# Ranking mutations in a minibinder against a DUF1059 domain-containing protein

The target is a DUF1059 domain-containing protein.

Target sequence: MMLKVNASVKSVMEMKCRDVGFNCDFVVRGDSEQEIMQQAAAHAQRDHGMRPEDITEELKGKIRANIH

Starting minibinder: PDFRARILNAKEAGALLNAINSMIEDFIAGELSISDAEFNLYLSFEKMGMLYKEIKKAKKGSLFERMQMKQFGHAQEAYMRLSRLVAERRAALQ

Computed backbone of the complex, before any changes:
């Protein structure tokens, strides 16, 4: 049952590109880890010159560790 | 686009890689002159030296160092490709 609470407080997850080790101020935001991962991978390819094979499980682990 | 500013302001190998890839596209399209490409290659080479030094300040073997060295390798490959394309076109005009 929904309480009468202001719905302006939504849980929005974010990952700061700088926290992963890039010299970059970009912030990835999403409603789920999966959405964050997809956007982070796209950003890495688009803005950091990463090829798909560069998005290793190790890098993904680093991204997950920095989702807040 | 101001490639010289992009090269000089690149803070990471990935940013330099992106600038070089854009120059390759413009060069193939005939939108970047041989002389401009040669000068931009010179700037890119100098920037790669600076970026290499910055990468090697990181902890040896760390994820960050390994990741940046991989992007550095991609930038070297792109540099060599543009250098070859430019040299081939200059030779063809002789």
């Amino acid at each position: 049952m929904m309480l009468k609470v202001n719905a302006s407080v939504k849980s929005v997850m974010e990952m700061k590109c700088r926290d992963v080790g890039f010299n970059c101020d970009f912030v990835v935001r999403g409603d789920s880890e999966q959405e964050i991962m997809q956007q982070a991978a796209a950003h890495a390819q688009r803005d950091h010159g990463m090829r798909p094979e560069d998005i290793t499980e190790e890098l993904k682990g680093k991204i997950r560790a920095n989702i807040h | 686009p101001d490639f010289r500013a992009r090269i000089l302001n690149a803070k990471e190998a990935g940013a330099l890689l992106n600038a070089i890839n854009s120059m390759i596209e413009d060069f193939i399209a005939g939108e970047l002159s041989i002389s401009d490409a040669e000068f931009n290659l010179y700037l890119s080479f100098e920037k790669m030296g600076m970026l290499y030094k910055e990468i090697k300040k990181a902890k040896k073997g760390s994820l960050f160092e390994r990741m940046q060295m991989k992007q550095f390798g991609h930038a070297q490959e792109a540099y060599m490709r543009l250098s070859r394309l430019v040299a081939e076109r200059r030779a063809a005009l002789q």

All structures and effects on binding here are computed predictions, not measurements.

## Gln71Leu

The predicted effect of Gln71Leu on binding is roughly neutral, so the starting design remains the reference. The mutation replaces a polar amide on the binder's helix 4 with a hydrophobic side chain. Neither design can be placed reliably on the target, so there are no contacts to compare.

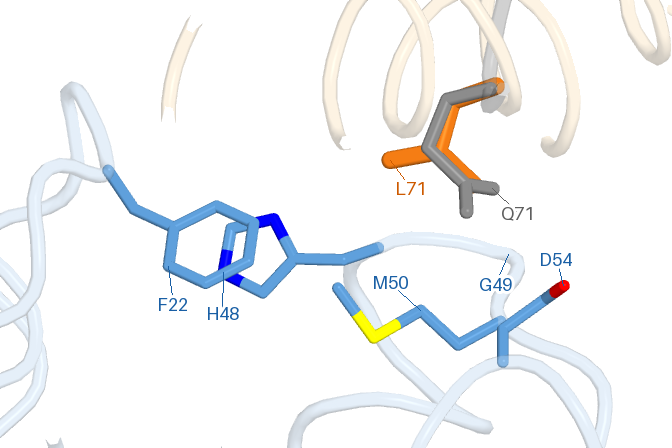
Gln71Leu, with the old side chain in gray, the new one in orange, and target residues Phe22, His48, Gly49, Met50 and Asp54 in blue. These views use one predicted model apiece and draw its polar contacts as dashes; only those that persist from model to model count as bonds in the text.

## Ala58Arg and Phe64Met

In predicted binding, the variant with Ala58Arg and Phe64Met is greatly improved, and it becomes the reference.

The binder now has a defined position on the target. Its Arg58, in a loop, hydrogen-bonds to the backbone of target Gly21, while its Met64, on helix 4, rests against target Gly21 and Phe22. Arginine offers reach and hydrogen-bond donors that alanine lacks, and flexible methionine may fit this target loop better than a rigid ring. Since the mutations arrive together, neither can take the credit alone.

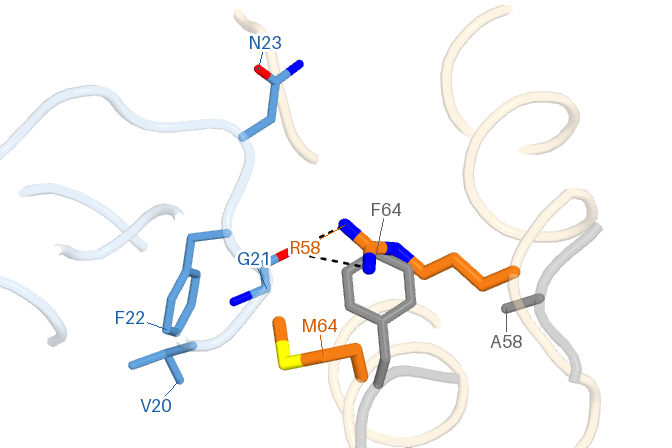
Phe64Met and Ala58Arg with target Val20, Gly21, Phe22 and Asn23.

## Gln71Leu alongside Arg58 and Met64

Compared with this reference, Gln71Leu is predicted to bind better, and it is carried forward.

Binder Gln71 hydrogen-bonds to the backbone of target His48 and Gly49. Leucine gives that up and packs against target Met50, which suggests that a nonpolar contact is worth more here than hydrogen bonds that water could also supply. The same mutation made little difference in the starting design, probably because it needs an established interface to contribute to.

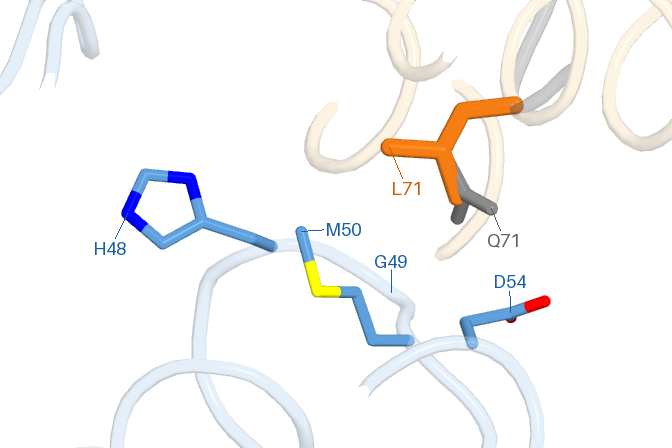
Gln71Leu with target His48, Gly49, Met50 and Asp54.

## Gly14Thr

Gly14Thr leaves the binder's predicted hold on the target much looser, and it is dropped.

Gly14, on binder helix 2, only grazes target His48 and Gly49. Threonine presses against His48 and hydrogen-bonds to its backbone, and binder His74 and Glu77 gain polar contacts with target Asp54 and Arg51. However, binder Lys11 loses its packing on target Asn23, and Glu12 loses both its packing on target Phe22 and its hydrogen bond to His48. The added bulk seems to shift the binder at the expense of the neighboring loop.

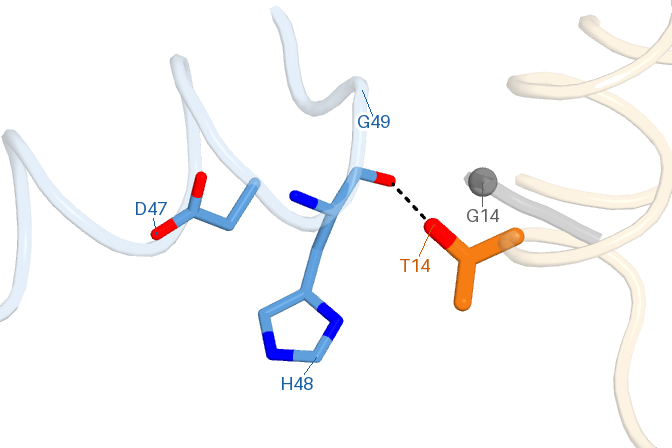
Gly14Thr with target Asp47, His48 and Gly49.

## Met67Arg

The computed effect of Met67Arg is strongly unfavorable, so the reference stands. Met67, on binder helix 4, lies against a hydrophobic patch formed by target Phe22, Met50 and Leu59. With arginine, no dependable binding arrangement emerges. A likely reason is the cost of burying a charge among nonpolar side chains.

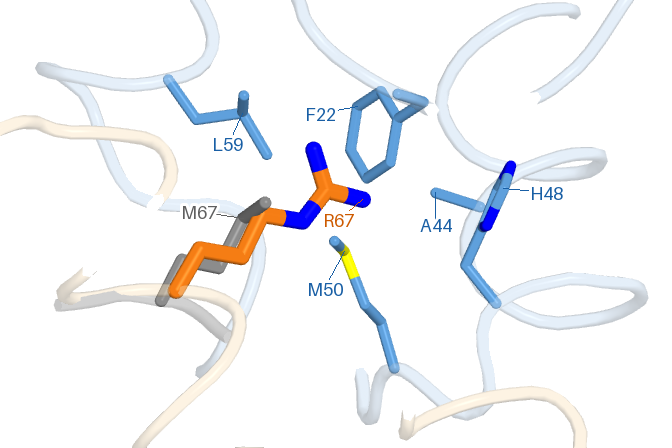
Met67Arg laid onto the earlier design's pose, with target Phe22, Ala44, His48, Met50 and Leu59.

## Met67Ile and Gln68Arg

With Met67Ile and Gln68Arg together, modelled binding is improved, and both enter the reference.

Binder Ile67 keeps methionine's contacts with target Phe22 and Leu59, but not Met50. Next to it, Gln68 skims target Phe22, and Arg68 is similarly peripheral to Gly21, Phe22 and Asn23. Elsewhere, binder Leu71 gains packing on target Phe22 and His48, and Lys70 on target Asp54. Binder Glu12 loses its hydrogen bond to target His48, and Leu63 its contact with target Leu59. Compact, branched isoleucine may suit the patch better, but this variant alone cannot separate the two mutations.

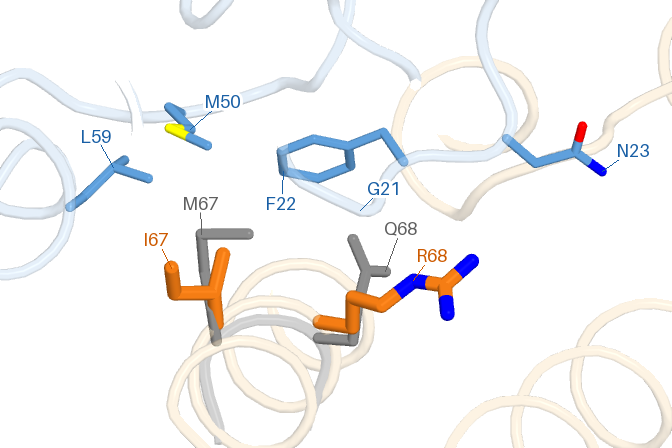
Met67Ile and Gln68Arg with target Gly21, Phe22, Asn23, Met50 and Leu59.

## Lys11Thr

Set against the reference, Lys11Thr is predicted to bind worse and is not kept. In the binder loop before helix 2, Lys11 lies along target Asn23. Threonine hydrogen-bonds to that residue instead, and binder Leu71 loses contact with target Phe22. Lysine's long aliphatic stem may provide packing that a short polar side chain cannot replace.

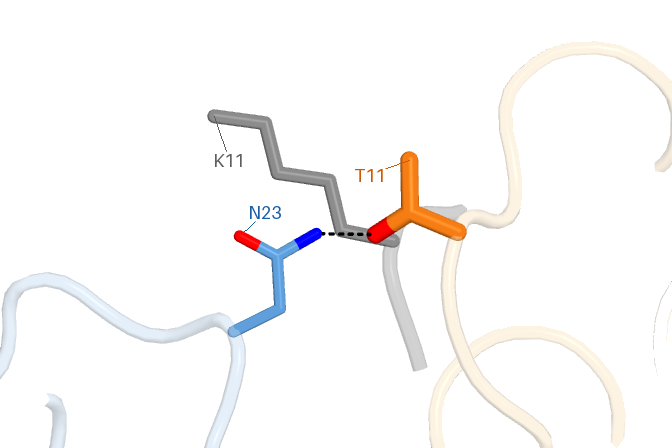
Lys11Thr with target Asn23.

## Glu12Asp

Glu12Asp loosens the binder's expected grip, so glutamate stays.

Glu12, in the same binder loop, packs against target Phe22 and Asn23 and hydrogen-bonds to the Asn23 backbone. Aspartate trades these contacts for a hydrogen bond to target His48, and binder Leu71 again comes off target Phe22. The charge is unchanged, so the inference is that glutamate's extra methylene matters for reach and packing.

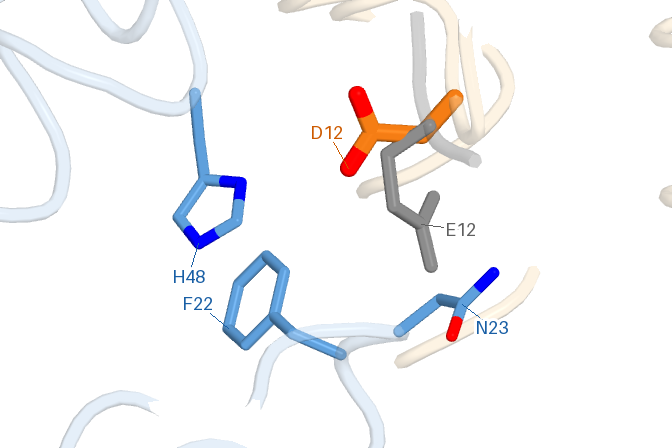
Glu12Asp with target Phe22, Asn23 and His48.

## Arg66Tyr and Glu77Asp

Together, Arg66Tyr and Glu77Asp have a very unfavorable predicted effect, and neither is retained.

In the reference, these helix 4 residues form salt bridges, Arg66 with target Glu58 and Glu77 with target Arg51. Tyrosine removes the positive charge, while aspartate shortens the reach of the negative one. Either could be responsible, and the variant's placement is too uncertain to show what happens to the bridges.

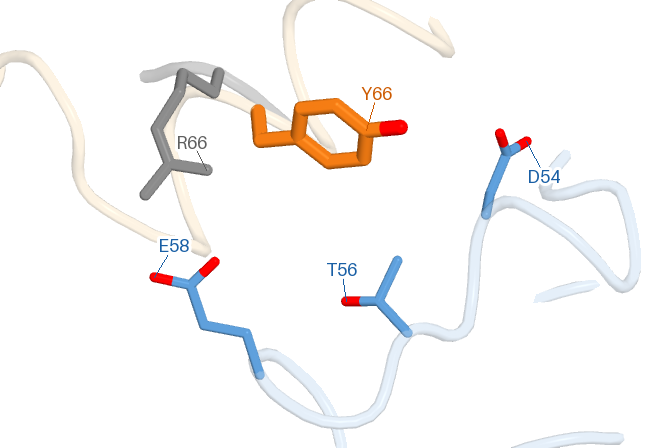
Arg66Tyr laid onto the earlier design's pose, with target Asp54, Thr56 and Glu58.

## Phe45Glu and Leu71Gln

The variant with Phe45Glu and Leu71Gln is badly impaired in computed binding and is set aside.

Binder position 45, on helix 3, makes no consistent target contact with either side chain. At 71, glutamine swaps leucine's packing on target Phe22, His48 and Met50 for a hydrogen bond to the His48 backbone. Binder Glu12 gains a hydrogen bond to target His48 and Ile67 reaches target Met50, without making up the difference. The result agrees with the earlier preference for leucine, though Phe45Glu could also disturb the binder's own fold.

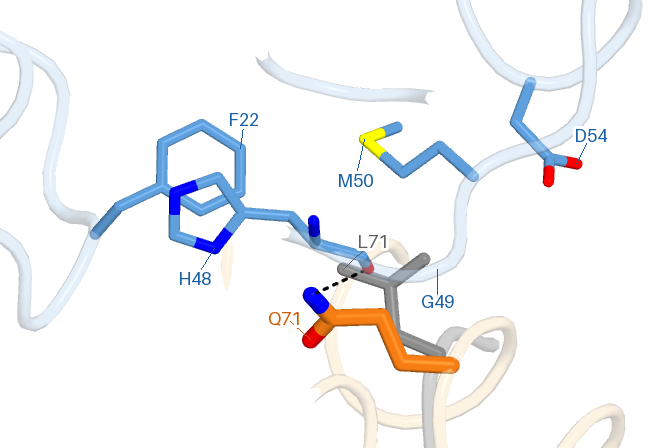
Leu71Gln with target Phe22, His48, Gly49, Met50 and Asp54.

## Glu12Ala

Next to the reference, Glu12Ala is predicted to bind far worse, and it is discarded.

Alanine keeps none of glutamate's contacts with target Phe22 and Asn23. The losses also spread: binder Lys11 no longer packs against target Asn23, nor Leu71 against target Phe22 and His48. Taken with the milder penalty for aspartate, this suggests that the full glutamate side chain helps seat the binder loop.

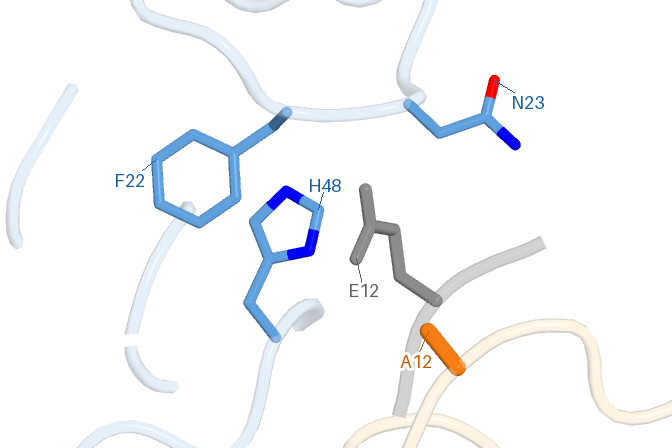
Glu12Ala with target Phe22, Asn23 and His48.

## Lys11Gln and Ile67Gln

Lys11Gln with Ile67Gln makes the modelled hold much weaker, so the reference is unchanged.

Binder Lys11 normally rests on target Asn23, and Ile67 on target Phe22 and Leu59, but this variant has no trustworthy docked position. A polar amide at 67 plausibly suits the hydrophobic patch poorly, as arginine did. Position 11 has also proved sensitive, so both may contribute.

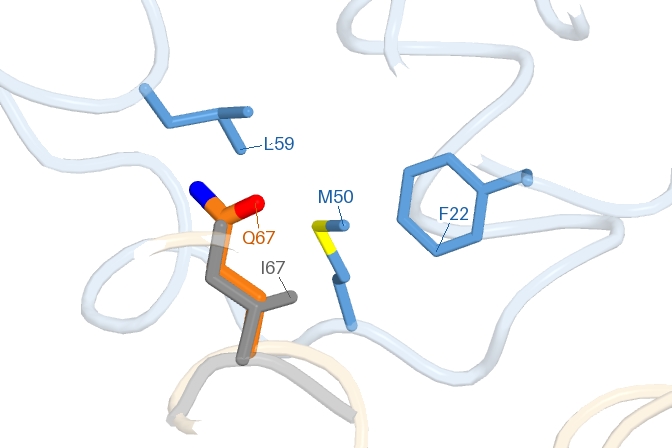
Ile67Gln laid onto the earlier design's pose, with target Phe22, Met50 and Leu59.

## Arg66Asn

Arg66Asn comes out as highly unfavorable for predicted binding and is not adopted. Short, neutral asparagine loses arginine's salt bridge to target Glu58 and finds no lasting contact in its place. Binder Leu71 also slips off target Phe22. This single mutation shows that position 66 matters in its own right, most likely through the charge pair.

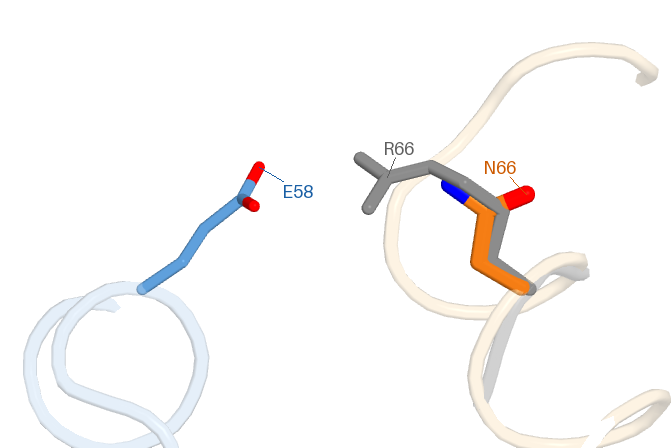
Arg66Asn with target Glu58.

## Leu17Gln and Met64Glu

With Leu17Gln and Met64Glu, expected binding is severely impaired, and both are dropped.

Leu17, on binder helix 2, sits against target Gly49, which glutamine only brushes. Binder Met64 covers target Val20, Gly21 and Phe22, whereas glutamate retains only Gly21. The binder loop rearranges too: Lys11 trades its packing on target Asn23 for a backbone hydrogen bond, and Glu12 switches its hydrogen bond from target Asn23 to His48. Lost hydrophobic packing is the probable cause, though each mutation's share is unknown.

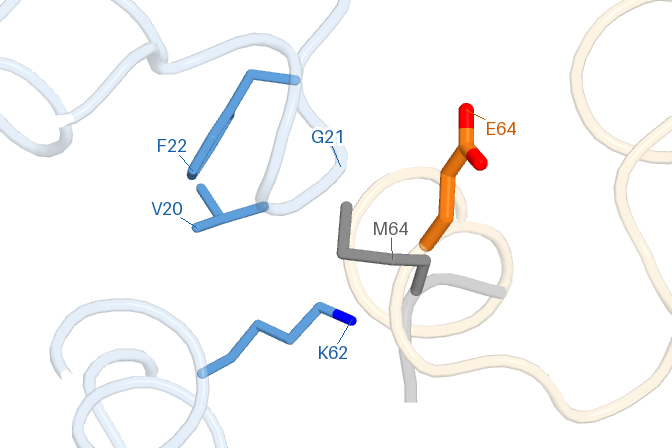
Met64Glu with target Val20, Gly21, Phe22 and Lys62.

## Arg66Ala and Glu77Gln

The variant carrying Arg66Ala and Glu77Gln ranks far below the reference in predicted binding and goes no further.

Alanine cannot form the salt bridge to target Glu58, and glutamine reduces the one with target Arg51 to a hydrogen bond. Binder Met64 picks up target Lys62, while Leu71 loses target Phe22. Replacing Arg66 alone is already very costly, so this result says little about how much Glu77 contributes.

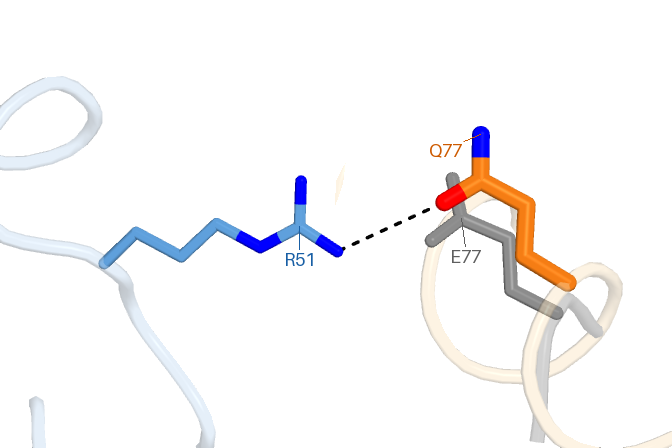
Glu77Gln with target Arg51.

## Arg68Gln

Arg68Gln tightens the predicted hold on the target, and this variant becomes the reference.

Binder Arg68 only brushes target Gly21, Phe22 and Asn23, and the restored glutamine just grazes Phe22. Binder Glu12 regains its hydrogen bond to target His48, while Leu71 loses its packing on target Phe22 and His48. These contacts do not clearly explain the gain.

The reversion does isolate Met67Ile. It is now the only difference from the reference that preceded the Met67Ile and Gln68Arg pair, so isoleucine earns the credit for that improvement. It also shows that the contact between binder Leu71 and target Phe22, lost in several poorer variants, is dispensable here.

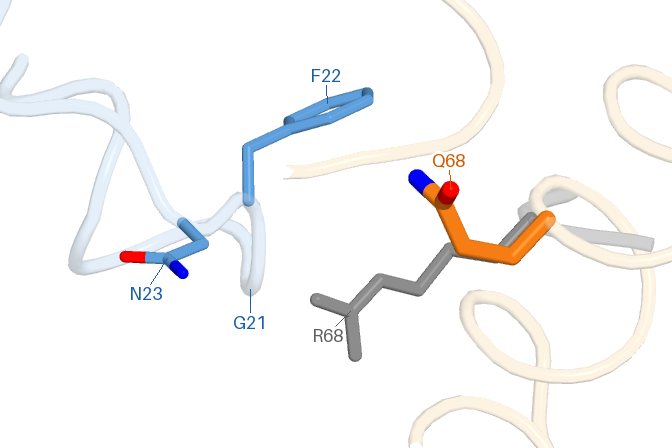
Arg68Gln with target Gly21, Phe22 and Asn23.

## Gln68Ser and Leu71Asn

The combined effect of Gln68Ser and Leu71Asn is computed to be strongly unfavorable, and neither is kept. In the reference, binder Gln68 hardly meets target Phe22, while Leu71 leans on target Met50. The variant cannot be positioned with confidence. Losing the hydrophobic leucine is the likelier cause, given the other results at 71, but serine may play a part.

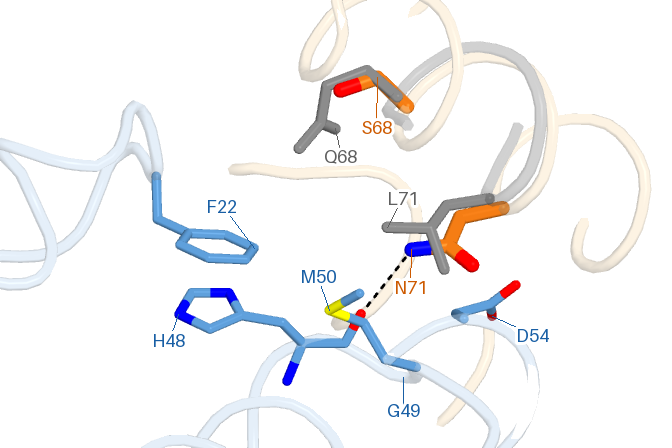
Leu71Asn and Gln68Ser with target Phe22, His48, Gly49, Met50 and Asp54.

## Asn18Gly

For Asn18Gly, modelled binding is greatly impaired, so asparagine stays. Asn18, on binder helix 2, hydrogen-bonds to the backbone of target Arg46, whereas glycine makes no persistent contact. The penalty may reflect both the missing bond and glycine's tendency to destabilize helices.

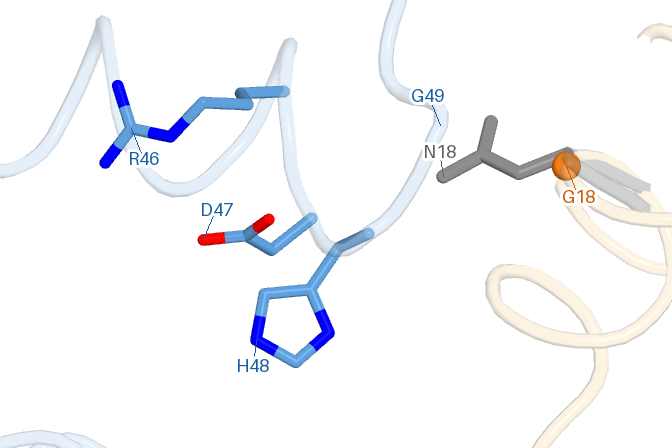
Asn18Gly with target Arg46, Asp47, His48 and Gly49.

## What the predictions favor for this target

The best design overall carries Ala58Arg, Phe64Met, Met67Ile and Gln71Leu. It has a confidently modelled interface and is predicted to bind far better than the start.

Final sequence: PDFRARILNAKEAGALLNAINSMIEDFIAGELSISDAEFNLYLSFEKMGMLYKEIKKRKKGSLMERIQMKLFGHAQEAYMRLSRLVAERRAALQ

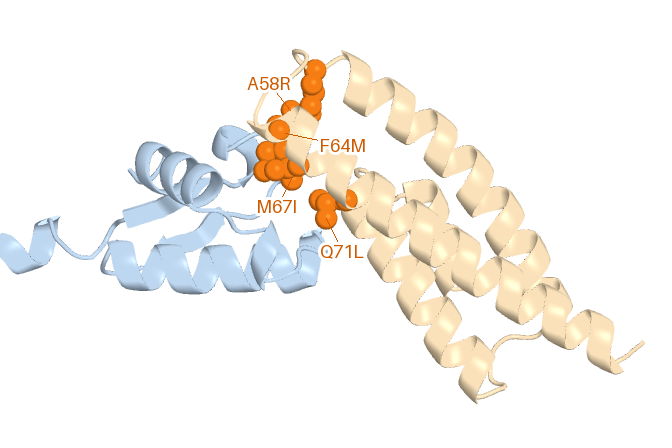
The whole final complex, with the target in pale blue, the binder in pale orange and the side chains that differ from the start as orange spheres.

The predictions favor a hydrophobic face on binder helix 4: methionine at 64 against target Val20, Gly21 and Phe22, isoleucine at 67 against target Phe22 and Leu59, and leucine at 71 against target Met50.

Around that face, they favor complementary charges. The best supported is binder Arg66 with target Glu58. Binder Glu77 pairs with target Arg51, Lys70 pairs with target Asp54, and Arg58 hydrogen-bonds to the backbone of target Gly21, though none of these is tested alone. Binder Leu63 and His74 add packing whose value is also untested.

Nearer the binder's N-terminus, the preference is for long side chains at Lys11 and Glu12 against the target loop around Asn23, tiny Gly14 beside target His48, and Asn18 to bond with the backbone of target Arg46. Binder Leu17 probably helps by covering target Gly49.

The predictions argue against polar or charged residues on the hydrophobic face, extra bulk at binder position 14, shorter side chains at 11, 12 or 18, removing the charge at 66, and arginine in place of glutamine at 68. They also give no reason to trade packing for a new hydrogen bond, since variants that do so at 11, 12 and 71 all rank lower.